How does an antibody hold a site where greasy side chains, charges and exposed backbone lie side by side? That is the problem posed by bacterial small ribosomal subunit protein uS17, which offers a patch of strands, a neighboring loop and its C-terminal tail. Covering the nonpolar surface is rewarding, but polar groups that lose their water need new partners. All structures and outcomes here come from computation, and none from experiment.

Target sequence: MATTTTTNTEDKVKPKREEMGIVLSNKMQKTIVVKLDRRIRHAKYGKFITKTKKVKAHDEENTAAIGDLVLLVATKPLSKDKRYALKTVVRKASGV

Starting antibody Fv: VH: QVQLVQSGGEVKKPGASVKVSCKASGYTDDFYGFSWVRQAPGQGLEWMGWINAKIDLAKYAQKVQGRVSMTIDTHTSTANMELRSLRSDDTAVYYCAKYVDGIDSSGRPTFKPVWGQGTTVTVSS VL: DVVMTQSPLSLPVTLGQPASISCRSSQSLLLSNGNTELSWFQQRPGQSPRRLIYKVSNRDSGVPDRFSGSGSGTDFTLKISRVEAEDVGVYYCMQESHDPVTFGGGTKVEIK

Modelled complex:
Amino acid sequence: MATTTTTNTEDKVKPKREEMGIVLSNKMQKTIVVKLDRRIRHAKYGKFITKTKKVKAHDEENTAAIGDLVLLVATKPLSKDKRYALKTVVRKASGV
Amino acid sequence: QVQLVQSGGEVKKPGASVKVSCKASGYTDDFYGFSWVRQAPGQGLEWMGWINAKIDLAKYAQKVQGRVSMTIDTHTSTANMELRSLRSDDTAVYYCAKYVDGIDSSGRPTFKPVWGQGTTVTVSS
Amino acid sequence: DVVMTQSPLSLPVTLGQPASISCRSSQSLLLSNGNTELSWFQQRPGQSPRRLIYKVSNRDSGVPDRFSGSGSGTDFTLKISRVEAEDVGVYYCMQESHDPVTFGGGTKVEIK
């Protein structure tokens, strides 16, 4: 059996999907609930519509607050329903 | 560019209510979130709260909790703040503010706060 | 709430000379993700506040490079390298690392 270590020398890993949304809840430890908007094409009318979605994201340091605009990155599932991690807080809720 | 235009000044008696409006002109991108800050005569800035229509949520500073209501009419791009049971120490200039959402030349989000011109509310008997 | 203490309260300066404004927070503004949400605002006489600096040291677009911010933890400074007549006004620090948002009491800059 070859003891081949999986190489990580590929410099161009495909970018993980990033999503922006607004934090709805930060009550759970290391977990935020984020409201995402997705624009999807309506199959019948051919126009774009907005479809909302709530996702859980990992916030290791509990840094995001309700109302913050955040950038999430897709990850491997961290739990049954956590598939995103907090990348950054783009805009604080205060708006000032 | 985006401007926030506020309603005119008002004189009120203690116990009354006041409603201050804030209309975003020239704005087409993001009209979901507004903050309100007030400034008593000769004093500093005091954050009052924010509202975000995208998540249907408002948060208010504890000092005004129970007396303040904030709403957004997304059709008219207008935020409203109502302060009830007015007291003389509510005399202040009331400002609305929001981030203006944009994109830099590399396609990344940029955000700069824009403030309204202020609305003077005077509470006197 | 995080208390933001500014000094001096009043700062008379000579045109063309430097000015330095201090802001101290009652607790660290450094977040575990490495961010520090400390901003500086300018309010010219009769005008609305205008943000100059965000995240300690980043100038907003259109802010002259004579304005600079520095500091960490609980101690922060706004510097104006060469004061101009248009710099008259009140300067506020503000933190949003912790809820709720809080402002410093202000520093009035005036030409002597």

Numbering runs sequentially along each chain and follows no antibody scheme. At the start, heavy-chain CDR2 covers the target around I22, L24 and G67, while heavy-chain CDR3 meets target L69, V90 and R91. Both chains contact the target's tail, K92 to V96. Each trial is compared with the parent sequence, meaning the best design so far.

Trial 1. Provided heavy-chain N52T/I55L is present, the binder's hold is predicted to loosen greatly. In the parent sequence, heavy-chain I55 rests against target I22, L24 and K35, and heavy-chain N52 grazes target I22 and G67. The variant cannot be placed reliably on the target. Both mutations are modest, which suggests a shape-sensitive region, but either could be responsible.

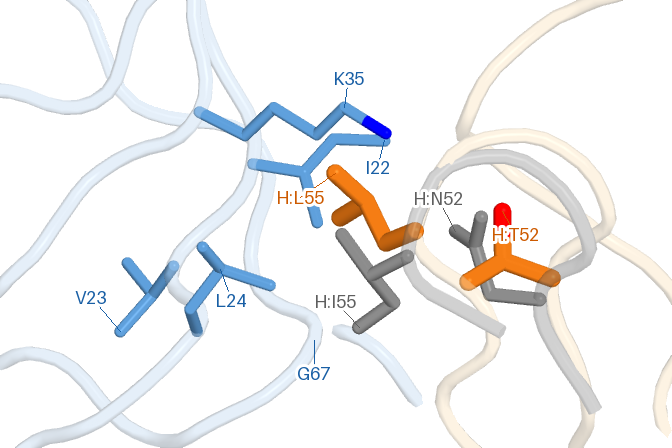
Heavy-chain N52T/I55L laid onto the parent pose near target I22, L24, K35 and G67, with old side chains gray, new ones orange and target residues blue. The close-ups each come from a single predicted structure, whose polar contacts are dashed; the text goes by what most predictions agree on, which may be fewer bonds.

Trial 2. Carrying heavy-chain G33L and light-chain S32T, the binder is predicted to bind better than the parent sequence. Light-chain T32 keeps serine's contact with target E61 and adds hydrogen bonds to its side chain and backbone. Heavy-chain L33 brushes target R91, A93 and G95, where glycine makes no lasting contact. Elsewhere, heavy-chain Y32 gains a hydrogen bond to target R91, and heavy-chain K54 loses its salt bridge to target D37. The new hydrogen bonds plausibly outweigh that loss. Both mutations are carried forward.

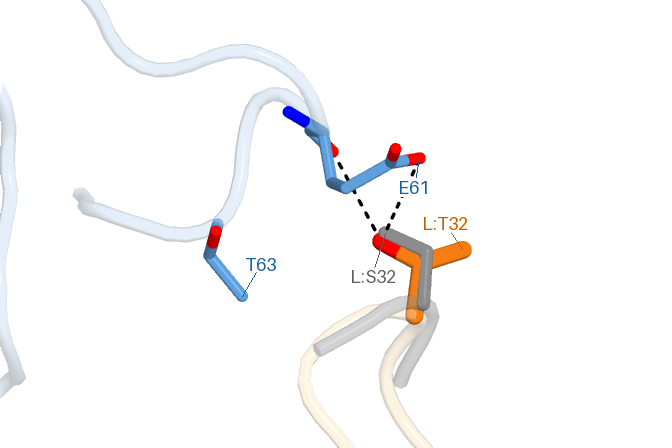
Light-chain S32T beside target E61 and T63.

Trial 3. With heavy-chain L33M and light-chain V101L, computed affinity declines relative to the parent sequence. The methionine settles against target G95, and the new leucine reaches target V96 as well as S94. Heavy-chain K54 recovers its salt bridge, but heavy-chain W50 loses contact with target S94. The longer side chains may nudge the tail out of place, although the contacts give no clear explanation.

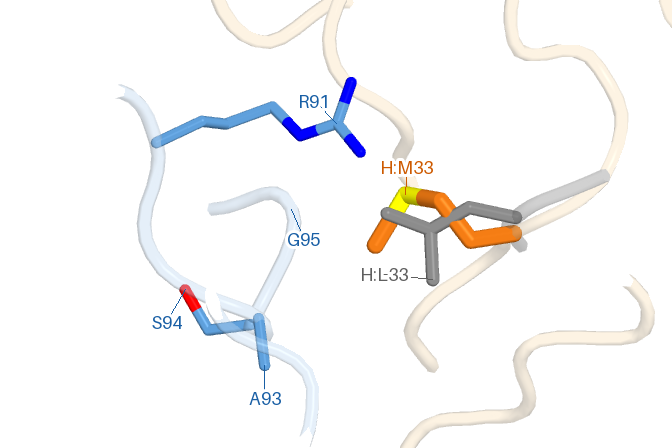
Heavy-chain L33M near target R91, A93, S94 and G95.

Trial 4. For heavy-chain W50Q with light-chain S97D, the prediction is strongly unfavorable. Heavy-chain W50 spreads across target I66, G67, A93 and S94, whereas light-chain S97 only skims target K92. No dependable binding arrangement emerges for the variant. Losing the broad indole, which suits a surface of mostly small residues, is the likelier cause, though it is not tested alone.

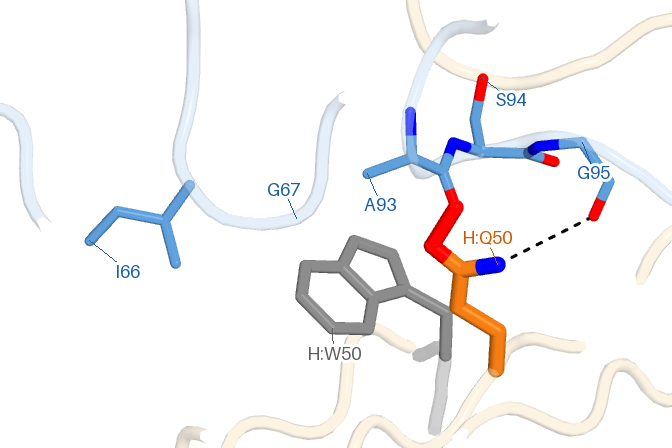
Heavy-chain W50Q with target I66, G67, A93 and S94.

Trial 5. Provided heavy-chain K54H/P113F is present, the modelled grip weakens sharply. Heavy-chain K54 lies against target I22 and makes a backbone hydrogen bond to target K35, while heavy-chain P113 touches target V96. The variant's position is uncertain, so we can only infer that an aromatic ring fits poorly at one or both sites.

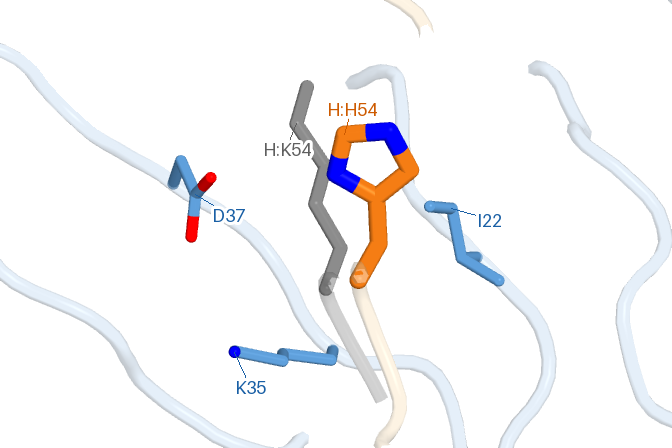
Heavy-chain K54H laid onto the parent pose near target I22, K35 and D37.

Trial 6. Carrying light-chain L31E/E96L, the binder is expected to bind better than the parent sequence. Light-chain position 31, previously without a stable contact, now forms a salt bridge with target K92. Light-chain L96 gives up glutamate's hydrogen bond to target S94 but stays against K92. This may suit lysine's two parts, with a carboxylate for its charged tip and a hydrocarbon for its stem. Heavy-chain S35 also shifts its hydrogen bond from the backbone of target S94 to that of G95, and heavy-chain Y99 takes over at S94. Both mutations join the parent sequence.

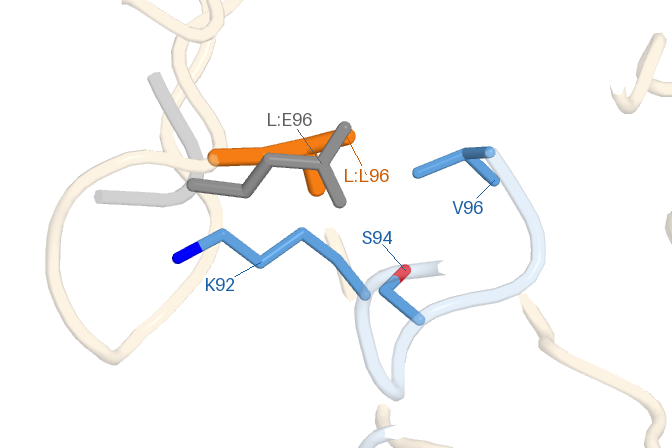
Light-chain E96L beside target K92, S94 and V96.

Trial 7. In silico, the heavy-chain D30W/F111Q variant's affinity falls far below that of the parent sequence. Heavy-chain F111 leans on target V90 and R91. Glutamine keeps the R91 contact and adds a hydrogen bond there, but lets go of V90. At heavy-chain position 30, tryptophan loses aspartate's faint contact with target R91. A new hydrogen bond apparently does not repay the loss of nonpolar packing, though the tryptophan may share the blame.

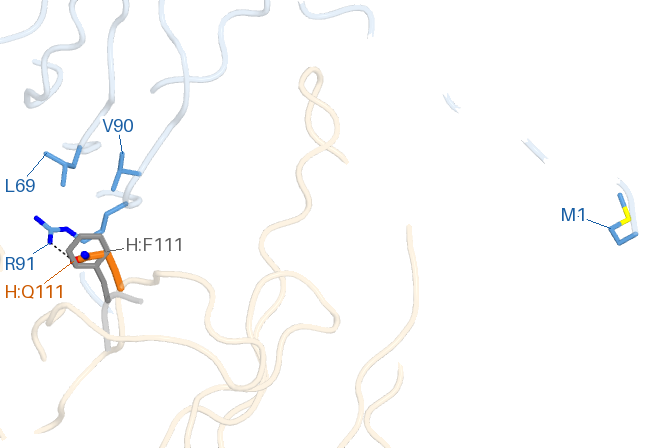
Heavy-chain F111Q near target L69, V90 and R91.

Trial 8. Heavy-chain D101G/F111I is computed to be highly unfavorable against this target. Isoleucine at heavy-chain position 111 also retains target R91 and loses V90, so being hydrophobic may not suffice without the ring's reach. Neither residue at heavy-chain position 101 holds a target contact here, but glycine could make the loop floppier.

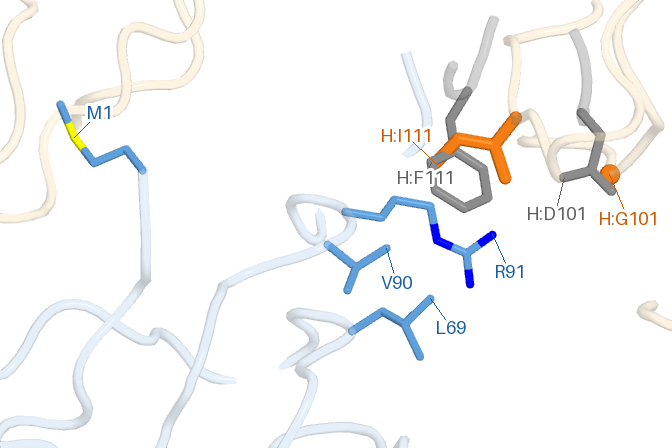
Heavy-chain D101G/F111I with target L69, V90 and R91.

Trial 9. Provided light-chain M94F/L96E is present, the hold is predicted to loosen. Light-chain F94 touches target V96 as methionine does, and the restored glutamate regains its hydrogen bond to target S94. Light-chain V101 trades target V96 for S94. The cost may come from burying a carboxylate or from accommodating a rigid ring beside the tail.

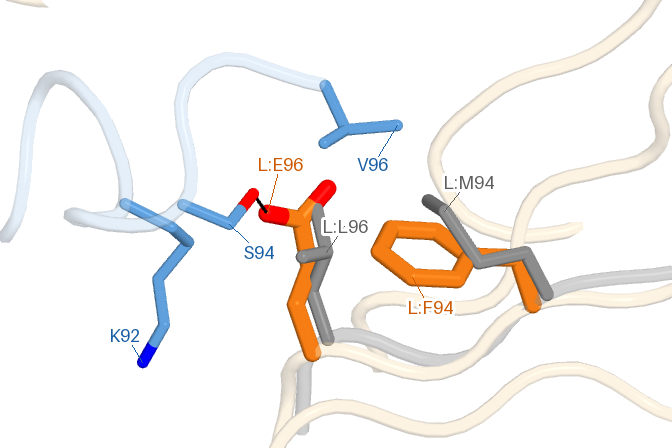
Light-chain M94F/L96E beside target K92, S94 and V96.

Trial 10. Carrying heavy-chain I55M/K98Y, the binder is predicted to bind far worse than the parent sequence. Heavy-chain I55 covers target I22 and L24, and heavy-chain K98 just reaches target G95. The variant yields no trustworthy complex. As in trial 1, the strand patch may prefer a beta-branched isoleucine, but again a second mutation clouds the inference.

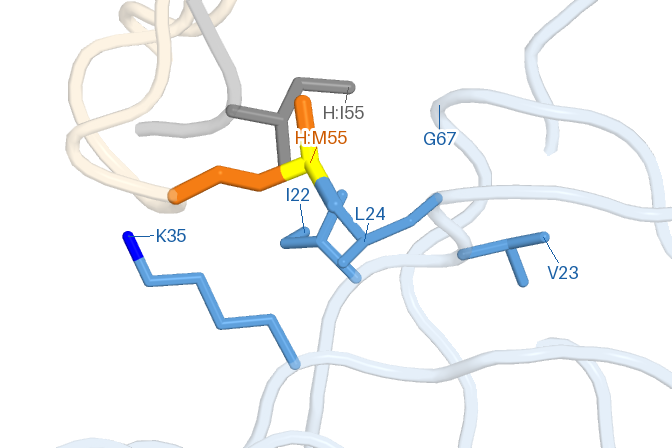
Heavy-chain I55M near target I22, L24 and K35.

Trial 11. With heavy-chain Y99L and light-chain T32S, modelled affinity is on par with the parent sequence, which is retained. Leucine keeps tyrosine's contacts with target R91, G95 and V96 but loses those with S94, whose backbone bonds to heavy-chain S35 again. That handover may cushion the change. At light-chain position 32, threonine by now simply rests on target E61, and serine does the same.

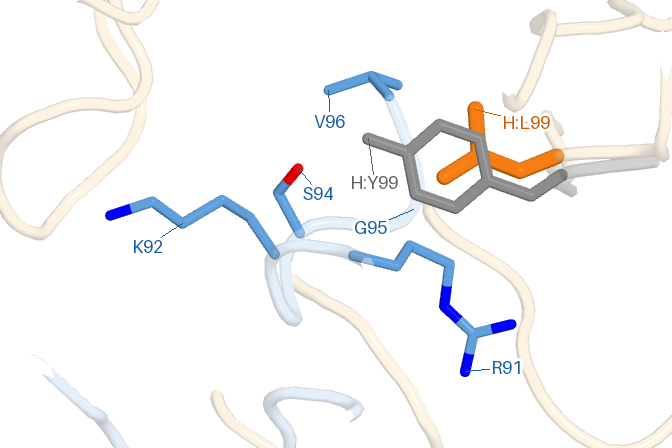
Heavy-chain Y99L with target R91, S94, G95 and V96.

Trial 12. For heavy-chain D30K/F31N, the prediction is essentially no effect, and the parent sequence stands. Heavy-chain D30 has only a glancing contact with target R91, and heavy-chain F31 and both replacements have no persistent one. Even a charge reversal is tolerated, probably because these positions are peripheral.

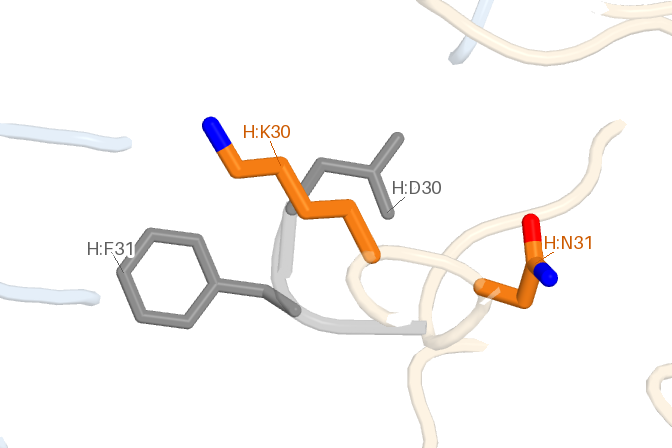
Heavy-chain D30K/F31N, with the old binder laid onto the new pose and no target residue close enough to draw.

Trial 13. Provided heavy-chain L33F/Y99Q is present, the hold is expected to stay about the same. Heavy-chain F33 sits against target A93, S94 and G95, making fuller contact than leucine. Heavy-chain Q99 keeps target R91, G95 and V96 but loses S94. Gain and loss may cancel, or both may be small. Neither mutation is kept.

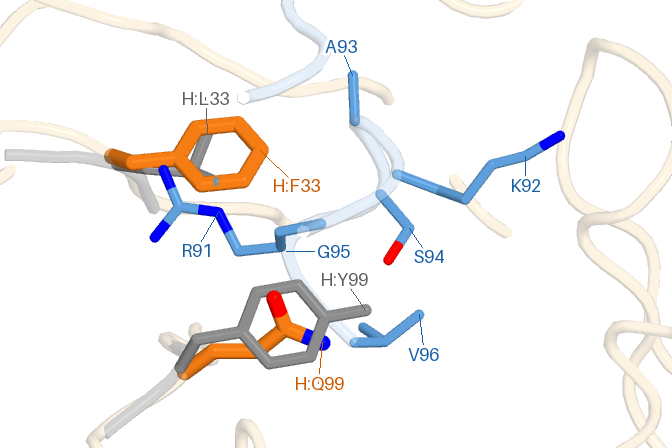
Heavy-chain L33F/Y99Q along target R91 to V96.

Trial 14. Carrying heavy-chain F34I/Y99S, the binder is predicted to bind better than the parent sequence. Of tyrosine's partners, serine retains only target G95, and neither residue at heavy-chain position 34 makes a steady contact. Around them, heavy-chain F111 gains target L69, light-chain L96 gains target V96 as heavy-chain W115 loses it, and heavy-chain S35 returns to the backbone of target S94. Smaller side chains may let the target settle differently, but the credit cannot be divided. Both mutations are carried forward.

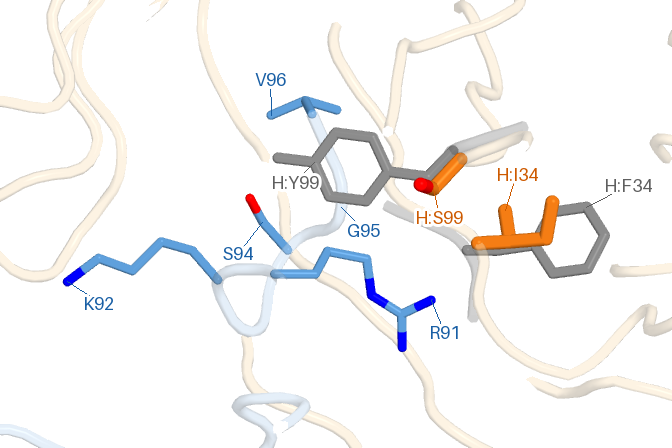
Heavy-chain F34I/Y99S with target R91, S94, G95 and V96.

Trial 15. In silico, the heavy-chain S35G/P113R variant's affinity declines relative to the parent sequence. Glycine lacks the hydroxyl that bonds to the backbone of target S94, although heavy-chain W47 steps in. Arginine keeps proline's contact with target V96 and bonds to its backbone, but light-chain L96 and V101 both lose that valine. New polar contacts, including a salt bridge from heavy-chain D101 to target R91, seem not to make up for these losses.

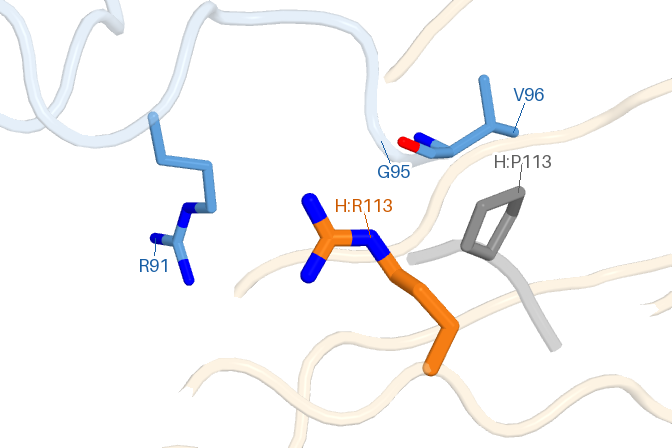
Heavy-chain P113R near target R91, G95 and V96.

The best design overall comes from trial 14 and is predicted to bind far better than the start. It carries heavy-chain G33L/F34I/Y99S and light-chain L31E/S32T/E96L.

Final sequence: VH: QVQLVQSGGEVKKPGASVKVSCKASGYTDDFYLISWVRQAPGQGLEWMGWINAKIDLAKYAQKVQGRVSMTIDTHTSTANMELRSLRSDDTAVYYCAKSVDGIDSSGRPTFKPVWGQGTTVTVSS VL: DVVMTQSPLSLPVTLGQPASISCRSSQSLLETNGNTELSWFQQRPGQSPRRLIYKVSNRDSGVPDRFSGSGSGTDFTLKISRVEAEDVGVYYCMQLSHDPVTFGGGTKVEIK

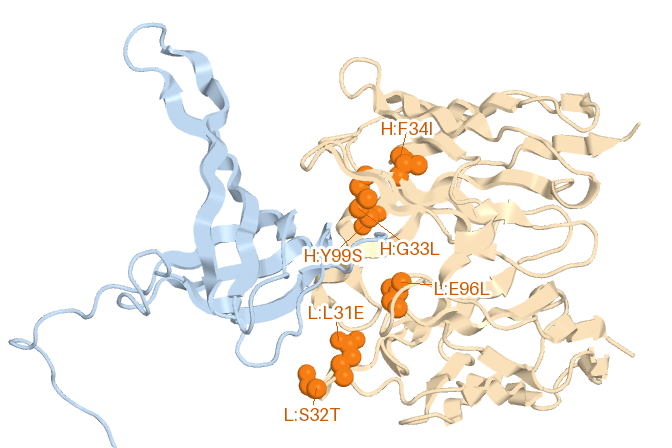
The final complex, with the target pale blue, the binder pale orange and side chains that differ from the start as orange spheres.

What, then, does this target want? With the caution that mutations come in pairs, the predictions favor well-shaped nonpolar contacts from the heavy chain: I55 on target I22 and L24, W50 across target G67, A93 and S94, and F111 on target L69, V90 and R91. They also favor keeping heavy-chain N52 and K54 beside the strands.

Along the tail, they favor an acidic light-chain residue 31 and an aliphatic light-chain residue 96 for target K92, and the hydroxyl of heavy-chain S35 for the backbone. Target V96 is best surrounded by heavy-chain P113 and light-chain M94, L96 and V101. A small hydroxyl side chain at light-chain position 32 suits target E61, and heavy-chain position 99 can be small. The predictions argue against replacing the nonpolar anchors, even conservatively, against adding bulk around target V96, and against trading packing for an extra hydrogen bond.